# Redesigning a minibinder against a DUF4188 protein

Our target was a DUF4188 domain-containing protein from Actinomycetes.

Target sequence: MARIARGRWTHTHEGDLTVFLIGMRINRPWRLDAWLPVFLAMPRMLRELAADPASGFLGHRLAMGPDGPLVVQYWRRPEDLYRYATDTGAGHRPAWTAFNRRARRIPGAVGIWHETYEVARAESVYVDLPTQGLAAATTPRPVTGRLDRAAARLAG

Starting minibinder: SKPKEQLVKQVIEYLSRLAKDSDVAKKALELFKENKKKMTIKSIVDFVFFFLFTLELYPEKATEDSVRNIMDFVLAVQ

Structure prediction before any mutation:
């Protein structure tokens, strides 16, 4: 049972914020050899990133999309994401480039997608929920009177 | 269906290998065998996804109760 943060909460964050969505669709589920290595690679990479305070990785959220699983990732700068994506560390650990290569190893078996957003402004609200998502990746904060409206939260 | 039967066989084989060294994986195998007939291809994939994420990213939360909760969740939303 997850512990809830009672009341209305938002996030606060200083500096840059980048959101990276990455997901997949298992088109040929009977080809476990095609998708299982991809499934294993993602949590291992997230664990590495979470353990490295210099990575620029802030956190993640898991979700199930209509096509399959997706991971929402919160990063400081897109350059941090791209730096990790190109770090193959031969013989050390998977990277996003190796992740994409695994997903394409058996043509058509796994569809993959990603979207990257540089965030100009962000606001959030969580009501009677466990701390999660952007608030968990940054700093959760109770909603005060002046922050009661979304427009005020977007303005900072 | 034939694709589902192939998937089920492969998942059982994989979980059986993990169960040799993991009580949590042994529980996952047990629950999967109990529920496979009423699962869809989607719920099977979802179960494997959340199970592997729990083992790899949240090992402190990898318990028999967690695996049971994952199974209940994927069945409820399928």
């Amino acid at each position: 049972m997850a512990r809830i943060a009672r009341g209305r909460w938002t996030h606060t964050h200083e500096g840059d914020l980048t959101v990276f969505l990455i997901g997949m669709r298992i088109n040929r589920p009977w080809r476990l050899d095609a998708w299982l290595p991809v499934f294993l690679a993602m949590p291992r990479m997230l664990r590495e990133l979470a353990a490295d305070p210099a990575s620029g990785f802030l956190g993640h959220r898991l979700a199930m999309g209509p096509d399959g699983p997706l991971v929402v990732q919160y990063w400081r700068r897109p350059e941090d994401l791209y730096r990790y994506a190109t770090d193959t560390g031969a013989g050390h650990r998977p990277a996003w480039t190796a992740f994409n290569r695994r997903a394409r190893r058996i043509p058509g078996a796994v569809g993959i997608w990603h979207e990257t957003y540089e965030v100009a402004r962000a606001e959030s609200v969580y009501v009677d929920l466990p701390t999660q998502g952007l608030a968990a990746a940054t700093t959760p904060r109770p909603v005060t009177g002046r922050l009661d409206r979304a427009a005020a939260r977007l303005a900072g | 269906s034939k694709p589902k039967e192939q998937l089920v066989k492969q998942v059982i084989e994989y979980l059986s290998r993990l169960a040799k060294d993991s009580d949590v994986a042994k529980k996952a195998l047990e629950l999967f065998k109990e529920n496979k007939k009423k699962m869809t291809i989607k719920s099977i994939v979802d179960f494997v996804f959340f199970f592997l994420f729990t083992l790899e990213l949240y090992p402190e939360k990898a318990t028999e109760d967690s695996v049971r909760n994952i199974m209940d969740f994927v069945l409820a939303v399928q």

None of these binders was ever made or tested, so every structure and binding effect here is a prediction.

## 1. V45K

With V45K installed, the design was predicted to be an inferior binder, so the starting sequence remained our incumbent. Val45, on the binder's third helix, had rested against the target's Phe39. Lysine reached toward the target's Ile26 instead, and binder Gln10 lost a hydrogen bond to the backbone of target Trp30. A long, charged side chain probably fitted this greasy patch poorly.

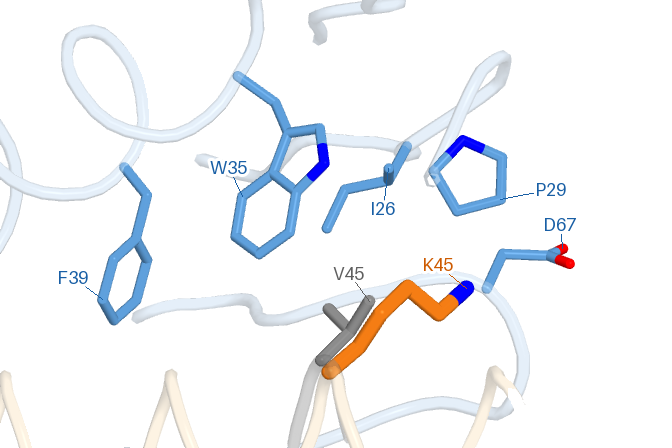
V45K, with the old side chain in gray, the new one in orange, and target residues Ile26, Pro29, Trp35, Phe39 and Asp67 in blue. Throughout, dashed lines are the polar contacts of just the one model drawn; the text counts only contacts that most of the models share.

## 2. P3K

P3K rendered the binder more potent in the prediction, and this version became the incumbent. Like proline, lysine lay against the target's Trp30, but nearby binder Gln6 gained a hydrogen bond to that tryptophan's backbone. Perhaps removing a rigid proline let the start of the first helix settle more comfortably.

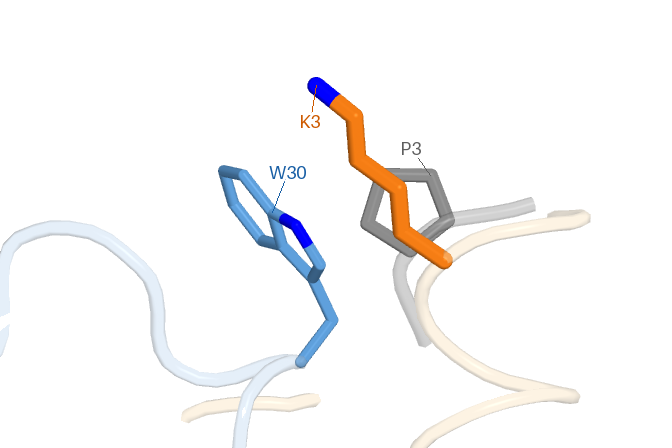
P3K beside the target's Trp30.

## 3. L57N

After L57N, the computed affinity was lower, and leucine stayed. At the end of the third helix, it had nestled against the target's Leu46, Arg47 and His60. Asparagine exchanged these for the target's Leu62, and the new hydrogen bond from binder Gln6 disappeared. A polar amide was presumably a poor substitute for leucine's hydrocarbon surface.

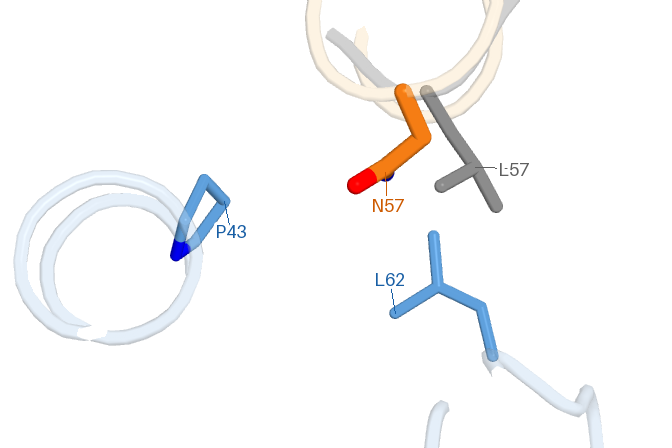
L57N near target Pro43 and Leu62, with the old binder laid onto the new pose.

## 4. F49V

In terms of predicted binding, F49V was an improvement over the incumbent, and it was carried forward with P3K. In the middle of the third helix, phenylalanine had touched the target's Phe39, Met64 and Pro69. Valine kept the first two and traded Pro69 for Trp35, while binder Gln10 swapped its hydrogen bond to target Trp30 for one to Asp33. The smaller hydrophobic group may have let the helices seat better.

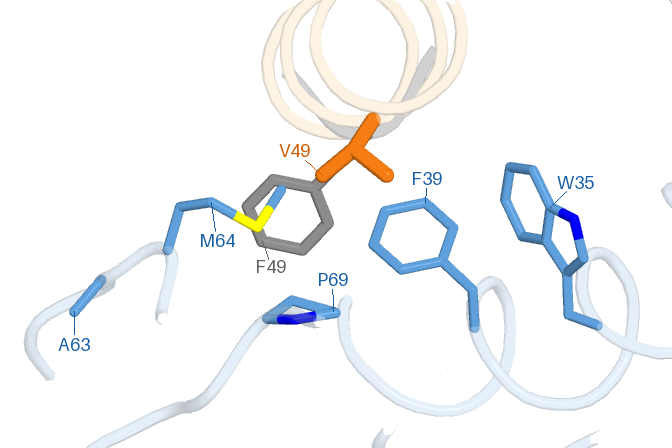
F49V among target Trp35, Phe39, Ala63, Met64 and Pro69.

## 5. L57E

The prediction for L57E was probably a worse binder, so the incumbent held. Glutamate formed a hydrogen bond to the target's His60 and touched Leu62, but abandoned leucine's contacts with Leu46 and Arg47. Apparently the new polar bond could not repay the lost packing.

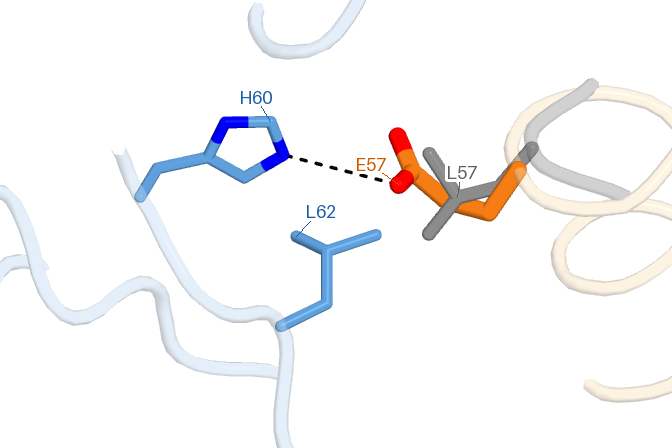
L57E near target His60 and Leu62, with the old binder superimposed on the new pose.

## 6. Q6D

Here Q6D kept modelled binding about steady, and it was not adopted. On the first helix, glutamine had hydrogen-bonded to the backbone of target Trp30, which the shorter aspartate hardly reached. Binder Gln10, however, picked up a bond to that same backbone, possibly covering the loss.

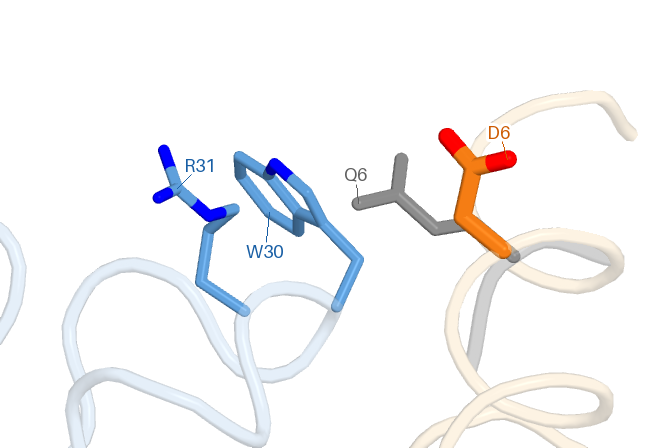
Q6D beside target Trp30 and Arg31.

## 7. D46S

With D46S in place, the binder was expected to be roughly equivalent, and aspartate stayed. Both side chains at this third-helix position only grazed the target's Met64, which suggested that the charge contributed little.

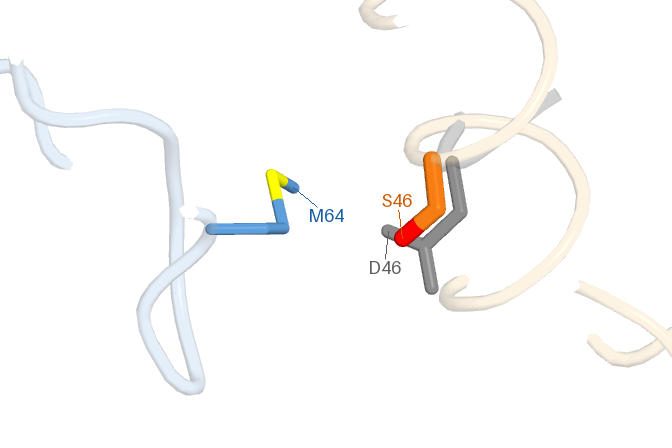
D46S next to the target's Met64.

## 8. Y58W

Y58W left the binder with a weaker predicted grip, and it was dropped. In the loop after the third helix, tyrosine had made a hydrogen bond to the target's His60. Tryptophan lost that bond and leaned on the target's Leu62. The bigger ring seemingly offered less than tyrosine's polar contact had.

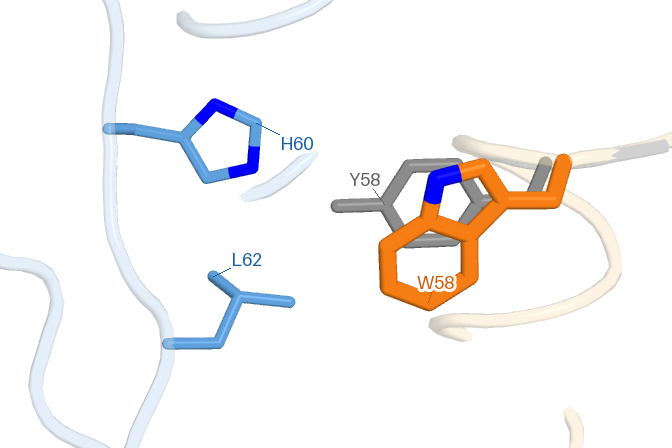
Y58W with target His60 and Leu62.

## 9. Y14M

After Y14M, the predicted affinity was about the same, and the incumbent stood. Tyrosine on the first helix had lain against the target's Leu36, whereas methionine merely brushed Leu32 and Leu36. Binder Leu52 now reached Leu36, which may have compensated.

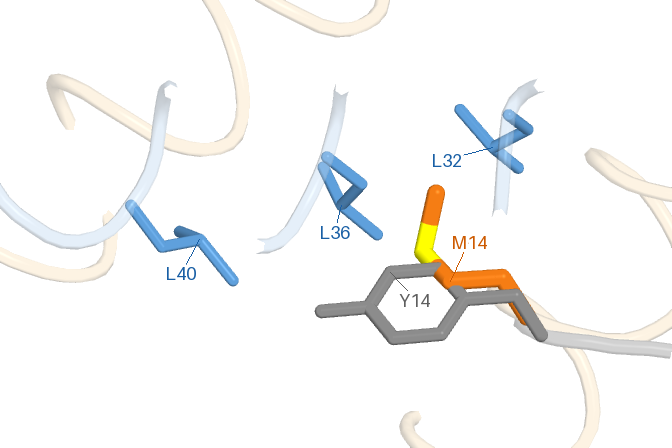
Y14M near target Leu32, Leu36 and Leu40.

## 10. V45Y

For computed binding, V45Y was a step backward, so valine remained. By this round it sat against the target's Pro29 and Trp35. Tyrosine kept both and added Ile26 and Asp67, but binder Val49 lost target Trp35, and binder Leu52 lost target Phe39. Together with the earlier lysine, this suggested that a long side chain here disturbed other contacts.

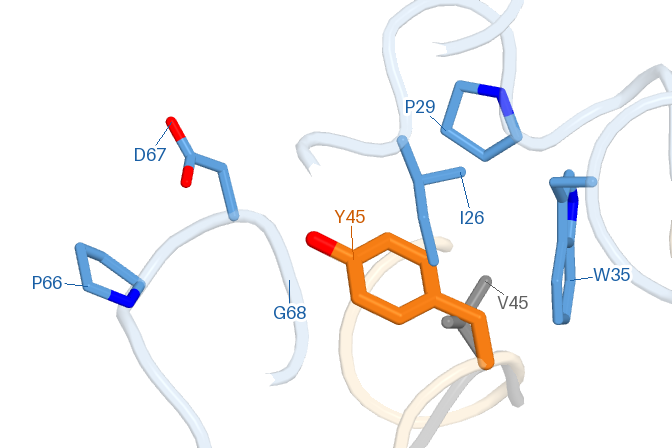
V45Y among target residues including Ile26, Pro29, Trp35 and Asp67.

## 11. L57H

L57H came out of the modelling as probably a poorer binder, and it was set aside. Histidine met the target's Pro43 and Leu62 in place of Leu46, Arg47 and His60, and binder Tyr58 lost its hydrogen bond to His60. As with asparagine and glutamate, a more polar residue failed to reproduce leucine's packing, the likely common cause.

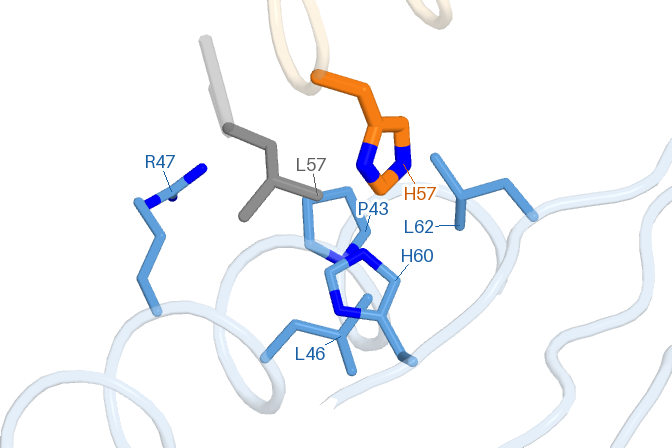
L57H with target Pro43, Leu46, Arg47, His60 and Leu62.

## 12. Q10F

Here Q10F lowered predicted binding sharply, and glutamine was kept. From the first helix, it had touched the target's Leu32 and hydrogen-bonded both to that residue's backbone and to Asp33. Phenylalanine still touched Leu32, but its ring could make neither bond, and binder Gln6 lost its bond to target Trp30 too. The collapse of this polar network probably explained the large penalty.

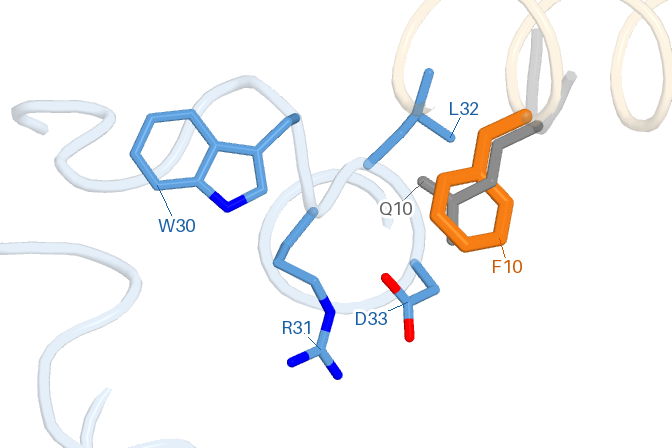
Q10F beside target Trp30, Arg31, Leu32 and Asp33.

## 13. I41W

With I41W installed, the binder was modelled as inferior, and the incumbent survived. Early in the third helix, tryptophan retained isoleucine's contact with target Pro29 and added Trp30. Yet binder Gln10 lost its bond to target Asp33, and binder Val49 came off target Trp35. The added bulk may have nudged better contacts apart.

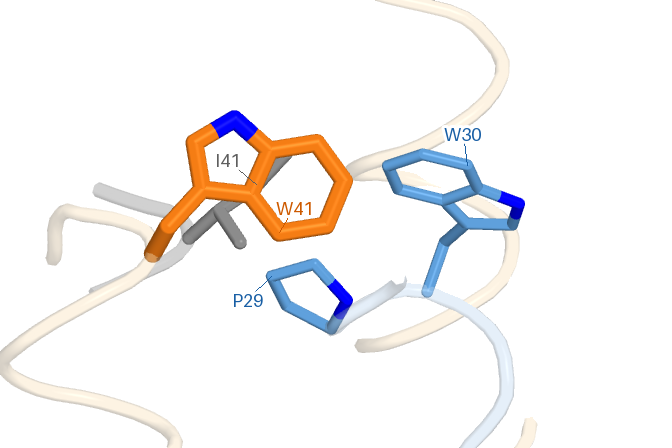
I41W next to target Pro29 and Trp30.

## 14. L7T

L7T rendered the binder less potent in the prediction, and it was discarded. Leucine on the first helix had pressed against the target's Pro29 and Trp30, while threonine only skimmed these and Leu32. The bond from binder Gln10 to target Asp33 also went. Threonine was probably too short and polar for this space.

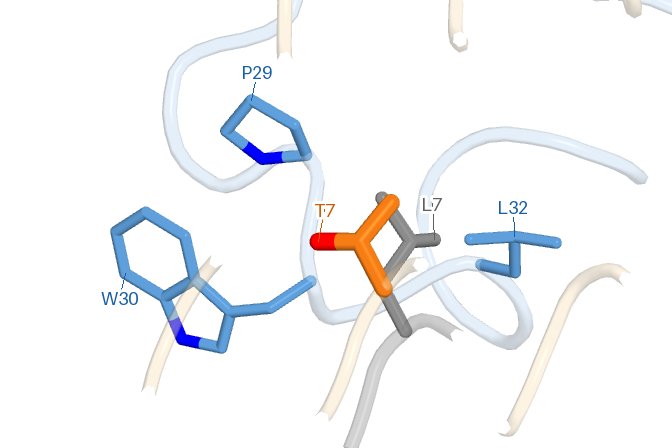
L7T near target Pro29, Trp30 and Leu32.

## 15. L52S

After L52S, the computed affinity was higher, and the substitution joined the incumbent. Leucine on the third helix had contacted the target's Phe39 and Leu40, which serine scarcely reached. Meanwhile, binder Leu7, Val48 and Phe53 gained contacts with target Leu32, Leu36 and His60, respectively. Serine's own contacts did not explain the gain, but removing bulk may have let other residues fit more closely.

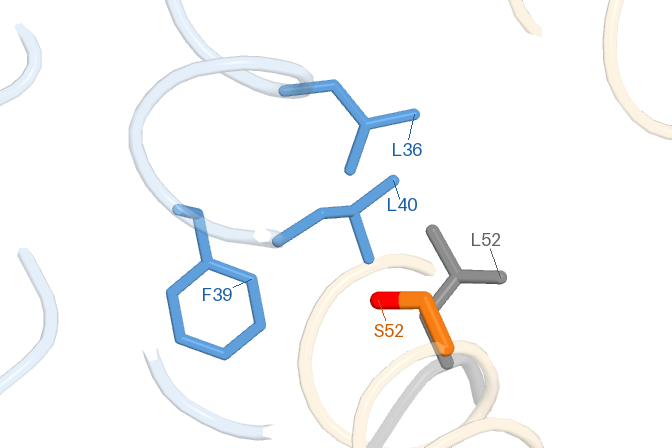
L52S with target Leu36, Phe39 and Leu40.

## 16. E34K

In terms of predicted binding, E34K was neither a clear gain nor a clear loss, and glutamate stayed. Neither side chain at this second-helix position made lasting contact with the target. Binder Asp46 slipped off target Met64, at no evident cost.

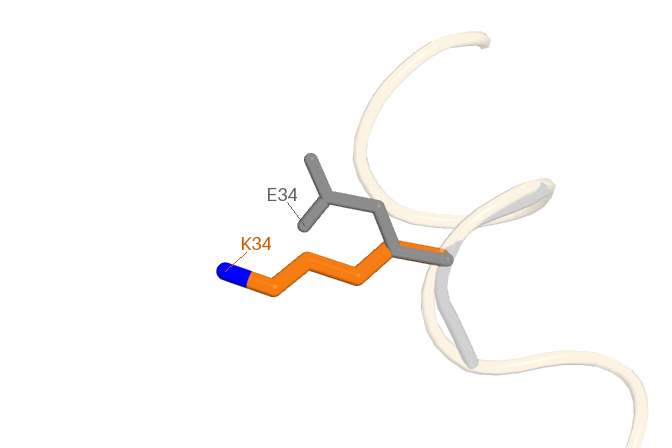
E34K, with no target residue close enough to be drawn.

## The final design and its lessons

The best design carried P3K, F49V and L52S. It was predicted to bind far better than the start, with a confidently modelled interface.

Final sequence: SKKKEQLVKQVIEYLSRLAKDSDVAKKALELFKENKKKMTIKSIVDFVVFFSFTLELYPEKATEDSVRNIMDFVLAVQ

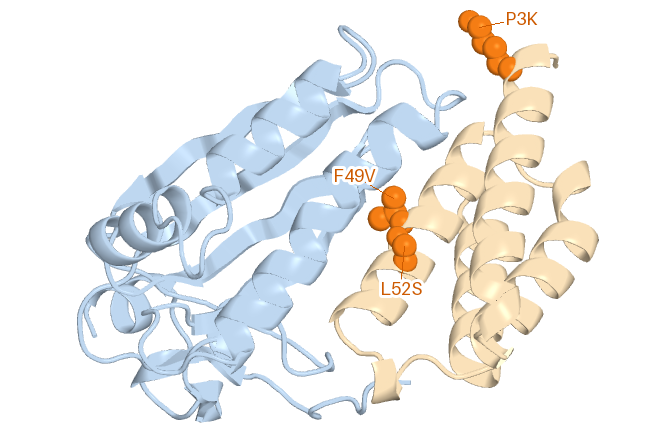
The final complex, with the target in pale blue, the binder in pale orange and the substituted side chains as orange spheres.

So what did this target want? On the binder's first helix, the predictions favored hydrogen-bonding Gln10 above all, facing target Leu32 and Asp33. Around the target's Trp30, they preferred a full-sized hydrophobic Leu7, and lysine over proline at position 3.

On the third helix, they favored compact aliphatic residues, Ile41, Val45 and Val49, across the target's Pro29, Trp35, Phe39 and Met64, with a small serine at 52. Further along, they preferred hydrophobic Leu57 against target Leu46, Arg47 and His60, and tyrosine over tryptophan at 58. Binder Phe53 packed broadly and binder Glu56 formed a salt bridge with target Arg44, though neither was varied. Binder positions 6, 14, 34 and 46 tolerated the substitutions tried.

The predictions argued against long or bulky side chains at binder positions 41 and 45, polar ones at 7 and 57, and, most strongly, giving up the hydrogen bonds at position 10.